# Reading an antibody interface with translation initiation factor IF-1

The starting design is an antibody Fv that sits across strands and loops of translation initiation factor IF-1 1 from Cupriavidus metallidurans. All structures and binding outcomes described here come from computation, not from measurement.

Target sequence: MAKEELIEFGGVVSEALPDNRYRVTLENGVEIWAYASGKMQKHRIRILAGDRVTLEMSPYDLTKGRINFRHKS

Starting design: VH: QVQLQESGPGLVKPSQTLSLTCSFSGFSSSPGYSQDGWIRQPSGKGLEWLAHILFTEILLYNPSLKSRLTISKDTSKNQVSLKITSVTAADTAVYFCAHTIKVAGGKLYWGQGTLVTVSS VL: DIQMTQSTSSLSASVGDRVTITCRASQSIDGDLNWYQQKPGKAVKLLIYYANELASGVPSRFSGSGSGTDYTLTISSLQQEDFATYFCQQTYDGPPTFGQGTKLEIK

Predicted complex (target, then binder):
């Protein structure tokens, strides 16, 4: 397991896409493509544009991020 | 448009150090999330990942080659370099650099590759 | 390390054909699979990421599918420029690993 190798970021969802996929704007203004983690999908956590989220990225593939937490404001 | 160009020695003798440089251009100078890496392909064989350097300066190496590899980046020159020590004929391959730009949506760029031959 | 297997090393087809290329992982990779196109002397091109997402600038005749361990790349109507070698790659865990490639040749 590469858990220690994951990089975590905060961001705000800019657009919800089909199939639990999203565009997320990170704190530095960069927009990335992301998908919801299997845990979030199993718990049926709804993610909408404007939501604050935590993402993780594999250091081996920065083309996408995985949303693992939705923050309540 | 983003372009990557590998530069290498062409021919290297066994036991020497192979040095490669990748120059890239055509992207915004804005800060962001990037990943630079090296992949090689021996003649008639598949692709082998060698190393990545992240925008955080974290270095990742293929474990089977880690003791011989060094990746470095010069952000002022937009260059990424790879060194492979103690080369043998098994290191003969086409070497590619690759760059992920911070724009989301599957933007990953490879260079055209440079052939390095290890021969006496 | 996760092994990626492309069971077909070479495939012959004609322009206009529908072509399917398969890739199998040694363990479930949860859709963390990319497809690449390689032509001699040219930069390798990303076609598909996350199993089924079309990369920027890639024609819509390319599509990806699959889950778990079994993945496919489909070219719905083969064009002259599509004759190339195709590689899958997992990015799920450990060093990213590639399939050995499937060369698509003109019939």
């Amino acid at each position: 397991m590469a858990k220690e190798e994951l990089i975590e970021f905060g961001g705000v969802v800019s657009e919800a896409l089909p199939d639990n996929r999203y565009r997320v704007t990170l704190e530095n203004g960069v927009e990335i493509w992301a998908y919801a983690s299997g845990k979030m999908q199993k718990h049926r956590i709804r993610i909408l544009a404007g939501d604050r989220v935590t993402l993780e990225m594999s250091p081996y593939d920065l083309t996408k991020g995985r949303i693992n937490f939705r923050h309540k404001s | 448009q983003v372009q990557l160009q590998e530069s290498g020695p062409g021919l290297v003798k066994p036991s020497q150090t192979l040095s490669l440089t990748c120059s890239f251009s055509g992207f915004s100078s804005s800060p962001g999330y990037s990943q630079d890496g090296w992949i090689r392909q021996p003649s008639g064989k598949g692709l082998e990942w060698l190393a990545h350097i992240l925008f955080t300066e974290i270095l990742l190496y293929n474990p089977s080659l880690k003791s011989r590899l060094t990746i470095s980046k010069d952000t002022s020159k937009n260059q990424v370099s790879l060194k492979i020590t103690s080369v043998t004929a098994a290191d003969t391959a086409v070497y590619f650099c690759a760059h992920t730009i911070k724009v989301a949506g599957g933007k990953l760029y490879w260079g055209q590759g440079t052939l390095v031959t290890v021969s006496s | 390390d996760i092994q990626m297997t492309q069971s077909t090393s070479s495939l012959s087809a004609s322009v206009g054909d529908r072509v399917t290329i398969t890739c199998r992982a040694s363990q479930s990779i949860d859709g963390d699979l990319n497809w690449y196109q390689q032509k001699p002397g040219k930069a390798v091109k990303l076609l598909i990421y996350y199993a089924n997402e079309l990369a920027s600038g890639v024609p819509s005749r390319f599509s990806g599918s699959g889950s778990g361990t079994d993945y496919t790349l489909t070219i719905s109507s083969l064009q002259q420029e599509d004759f190339a070698t195709y590689f899958c790659q997992q990015t799920y865990d450990g060093p990213p690993t590639f399939g050995q490639g499937t060369k698509l040749e003109i019939k």

Numbering runs sequentially along each chain, and binder residues are marked VH or VL. VH covers a largely hydrophobic surface that includes target F9, V30, P59, Y60 and L62, and pairs its backbone with that of target E31. VL lays tyrosines against target W33 and forms salt bridges with target R21 and K64. Each candidate makes one mutation in the parent sequence, meaning the best design so far.

## 1. VL G94M

What happens when methionine replaces this CDR-L3 glycine?

Result: The candidate scores below the parent sequence and is dropped. The glycine only grazes target Y60, and with methionine there is no reliable pose. A long, flexible side chain may be hard to accommodate here.

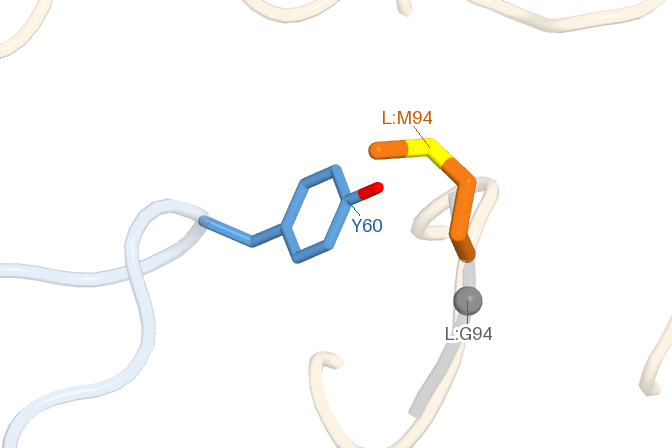
VL G94M is overlaid on the parent's pose near target Y60, with the old residue gray, the new one orange and the target blue. Here and below, any dashes link polar atoms that lie close in one sampled model; a bond that most other predictions lack is treated as absent in the text.

## 2. VL G94R

How does arginine fare at the same position?

Result: It also scores below the parent, so glycine stays. Faint contact with target Y60 again gives way to an uncertain pose. Since neutral methionine fares similarly, length seems a likelier cause than charge.

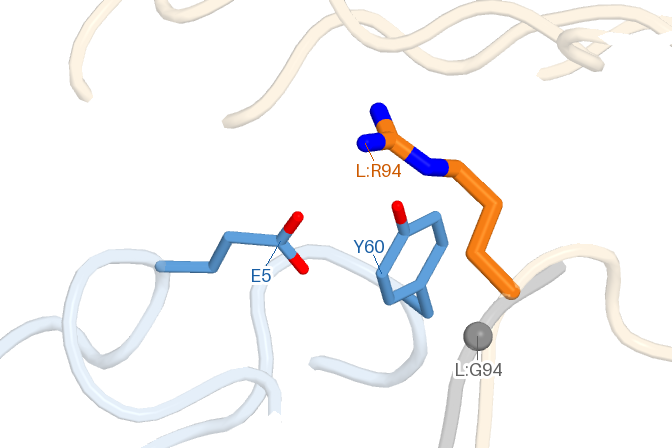
VL G94R is overlaid on the parent's pose near target E5 and Y60.

## 3. VH T56D

Does exchanging threonine for aspartate in CDR-H2 matter?

Result: This candidate scores above the parent sequence and replaces it. Neither residue makes steady contact with the target, and elsewhere VL N52 loses its hydrogen bond to target R21. The contacts do not explain the gain.

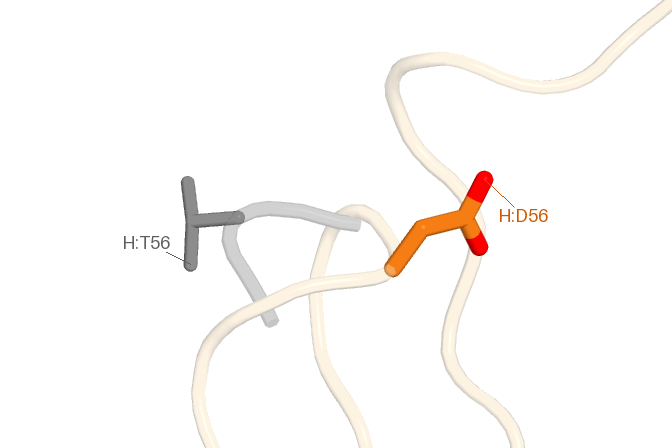
VH T56D is shown with the old binder laid onto the new pose and no target residue close enough to draw.

## 4. VH K102V

What follows when a CDR-H3 lysine becomes valine?

Result: Valine scores above the parent and is carried forward. The lysine has no lasting target contact, whereas valine rests against target M57 and L62. A compact nonpolar group probably suits these hydrophobic neighbours better than a long, charged one.

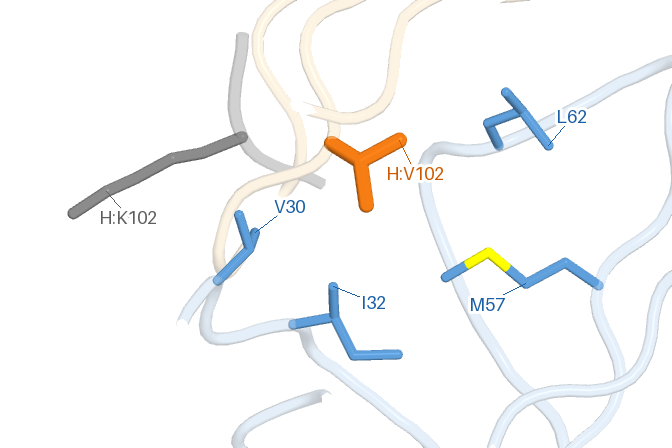
VH K102V is shown with target V30, I32, M57 and L62.

## 5. VH G106L

And if a glycine in that loop becomes leucine?

Result: The candidate scores far below the parent and is set aside. Glycine just brushes target T63, while the leucine variant cannot be placed with confidence. The loop may need glycine's small size or its backbone freedom.

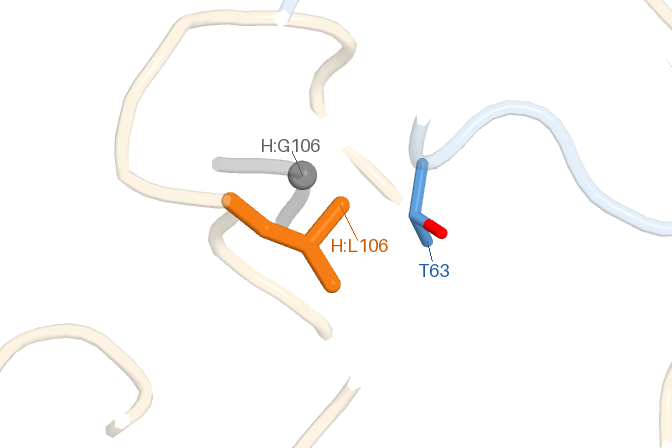
VH G106L is shown beside target T63.

## 6. VL Y50R

How does arginine compare with tyrosine in CDR-L2?

Result: Arginine scores far below the parent, which keeps its tyrosine. That ring lies against target R21, W33, Y35 and K64, and no dependable pose emerges with arginine. The mutation plausibly removes aromatic packing while bringing positive charge near target R21 and K64.

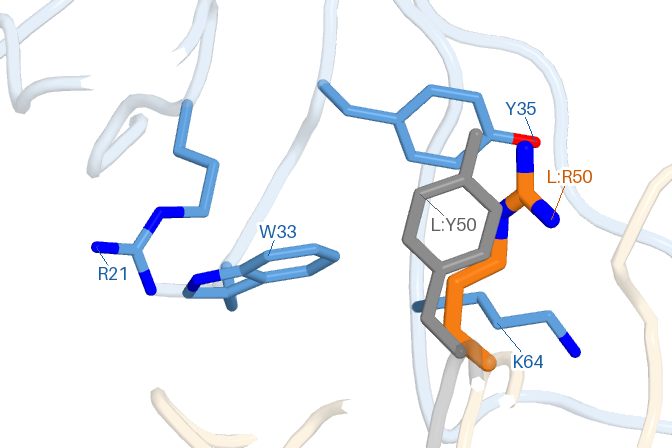
VL Y50R is shown with target R21, W33, Y35 and K64.

## 7. VH G32I

What does isoleucine do in place of a CDR-H1 glycine?

Result: The two score about level, and the parent stands. A glancing contact with target N28 becomes packing, and VH T100 gains contact with target L62. Added contacts do not necessarily improve predicted binding.

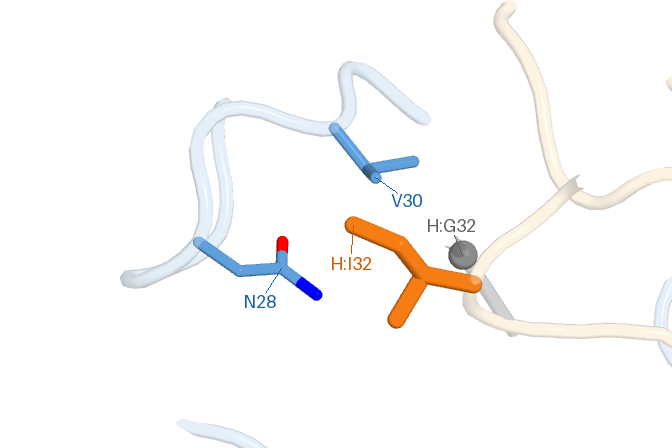
VH G32I is shown near target N28 and V30.

## 8. VH Q35K

What comes of turning a CDR-H1 glutamine into lysine?

Result: The candidate scores about the same as the parent and is not kept. Both side chains lean on target L62, and lysine adds a hydrogen bond to the backbone of target Y60. The cost of taking a charge out of water may offset that bond.

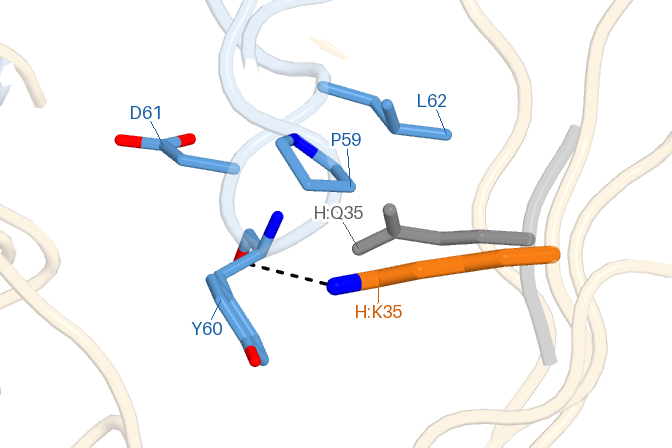
VH Q35K is shown with target P59, Y60, D61 and L62.

## 9. VL G94P

Back in CDR-L3, how does proline compare with glycine?

Result: Proline scores above the parent and joins the parent sequence. It packs against target Y60, which glycine hardly reaches. Elsewhere, VH F55 gains contact with target I7 and VL N52 regains its hydrogen bond to target R21, while VL D32 and VL D93 lose packing on target M1 and A2, respectively.

Unlike methionine or arginine, proline is compact and restricts the backbone, so it may steady the loop while offering a small surface to the target's aromatic ring.

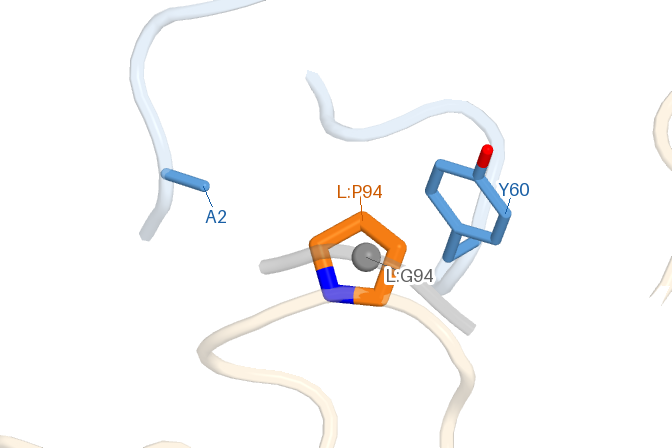
VL G94P is shown with target A2 and Y60.

## 10. VL A51T

Does threonine in place of a CDR-L2 alanine change anything?

Result: It scores roughly even with the parent, and alanine remains. Neither residue holds a contact with the target, which is consistent with the lack of effect.

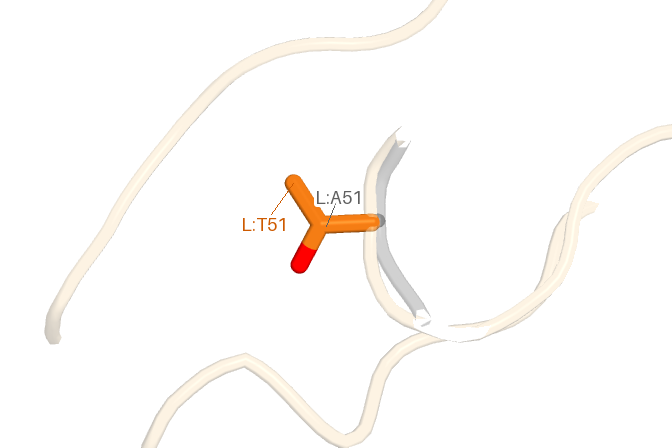
VL A51T is shown with no target residue near enough to draw.

## 11. VH V103F

What if a CDR-H3 valine becomes phenylalanine?

Result: This candidate scores far below the parent and is discarded. Valine sits against target V30, but phenylalanine only skims target V30, E31 and I32. VH F55 also loses contact with target I7. The ring is probably too large to settle where valine does.

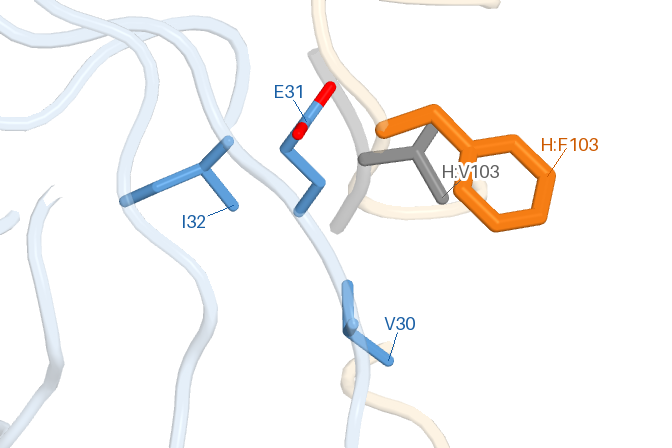
VH V103F is shown with target V30, E31 and I32.

## 12. VH Y33L

How does leucine fare in place of a CDR-H1 tyrosine?

Result: Leucine scores on a par with the parent, which is retained. Tyrosine touches target F9, L26 and N28, while leucine keeps only the contact with target F9. That hydrophobic contact may be the useful part of this position.

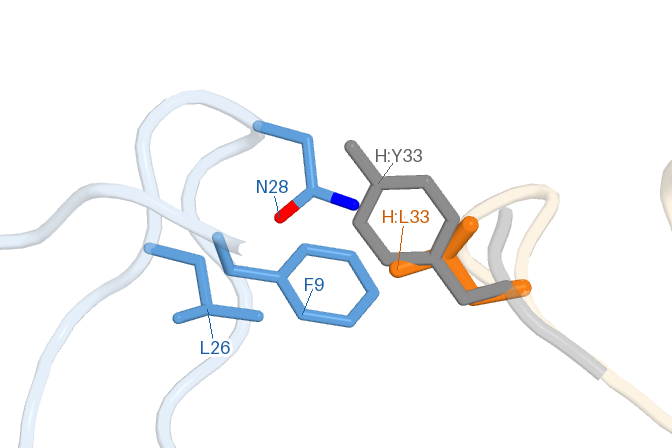
VH Y33L is shown with target F9, L26 and N28.

## 13. VL D32S

What is the effect of trading a CDR-L1 aspartate for serine?

Result: Serine scores far below the parent, so aspartate stays. Aspartate forms a salt bridge with target K64 and a hydrogen bond to the backbone of target M1, whereas serine scarcely reaches the lysine.

VL Y49 gains a hydrogen bond to target W33, but VL Y50 stops packing on that residue. VH A104 also loses contact with target I32, and VL N52 loses its bond to target R21. The charge pair likely helps position the wider interface.

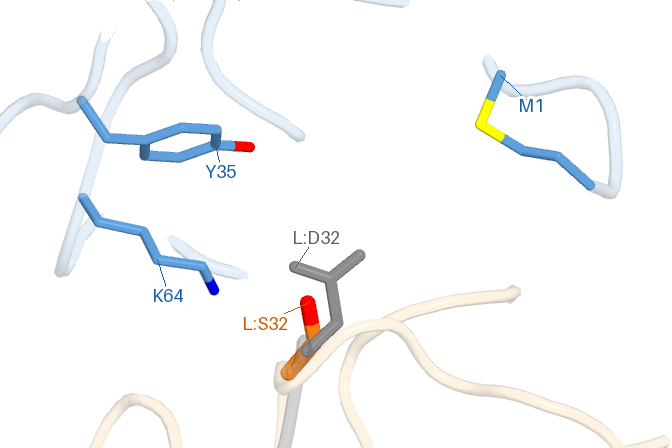
VL D32S is shown with target M1, Y35 and K64.

## 14. VH A104N

What does asparagine do in place of a CDR-H3 alanine?

Result: The candidate scores about level with the parent and is not adopted. Asparagine preserves the backbone hydrogen bond with target E31 and the packing on target I32. It adds packing and a further hydrogen bond to target E31, while VH G105 pairs its backbone with that of target T63. The new bonds may do little more than replace bonds to water.

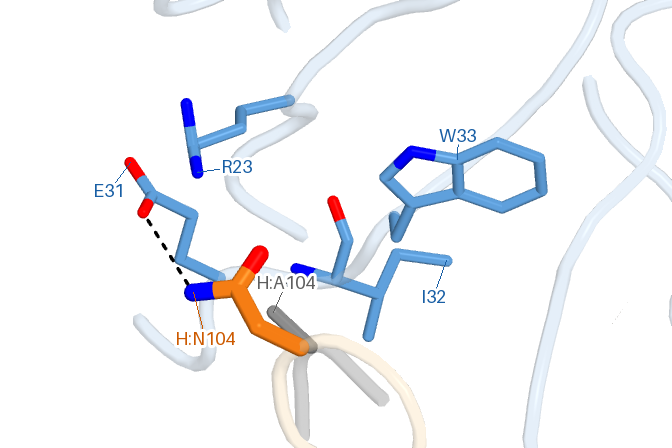
VH A104N is shown with target R23, E31, I32 and W33.

## 15. VH A104L

How does leucine behave at that position?

Result: It scores far below the parent, and alanine is kept. The backbone bond with target E31 survives, and packing extends from target I32 to R23 and W33. Elsewhere, VH H52 gains a hydrogen bond to the backbone of target P59, and VL D32 loses its bond to target M1. These contacts do not readily explain so large a drop, though leucine's nonpolar bulk may shift the fit in a way that asparagine does not.

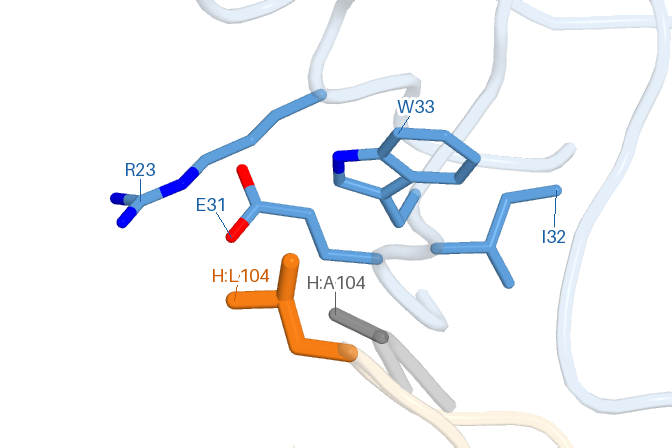
VH A104L is shown with target R23, E31, I32 and W33.

## The final design

The best design is candidate 9, which carries VH T56D, VH K102V and VL G94P. It scores far above the starting design, and its interface is predicted with confidence.

Final sequence: VH: QVQLQESGPGLVKPSQTLSLTCSFSGFSSSPGYSQDGWIRQPSGKGLEWLAHILFDEILLYNPSLKSRLTISKDTSKNQVSLKITSVTAADTAVYFCAHTIVVAGGKLYWGQGTLVTVSS VL: DIQMTQSTSSLSASVGDRVTITCRASQSIDGDLNWYQQKPGKAVKLLIYYANELASGVPSRFSGSGSGTDYTLTISSLQQEDFATYFCQQTYDPPPTFGQGTKLEIK

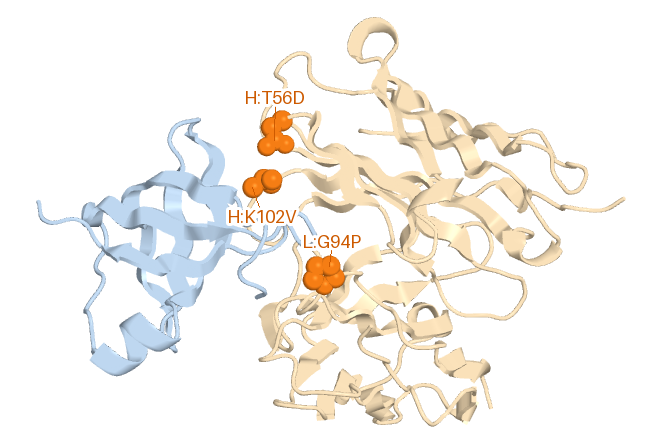
The whole final complex is shown with the target pale blue, the binder pale orange and the side chains that differ from the start as orange spheres.

## What this target wants from a binder

The predictions favor compact nonpolar side chains on the target's hydrophobic surfaces: VH V102 against target M57 and L62, VH V103 against target V30, and VL P94 against target Y60. Beside target F9, either tyrosine or leucine serves at VH 33. Aspartate is preferred to threonine at VH 56, for reasons the contacts leave open.

Around the target's basic residues, the predictions favor an aromatic ring at VL 50, next to target R21, W33 and Y35, and an acidic side chain at VL 32 to pair with target K64. VH 104 bonds through its backbone to target E31 and accepts alanine or asparagine.

The changes to avoid, by these predictions, are long side chains at VL 94, phenylalanine at VH 103, leucine at VH 104 or VH 106, arginine at VL 50, and loss of the negative charge at VL 32.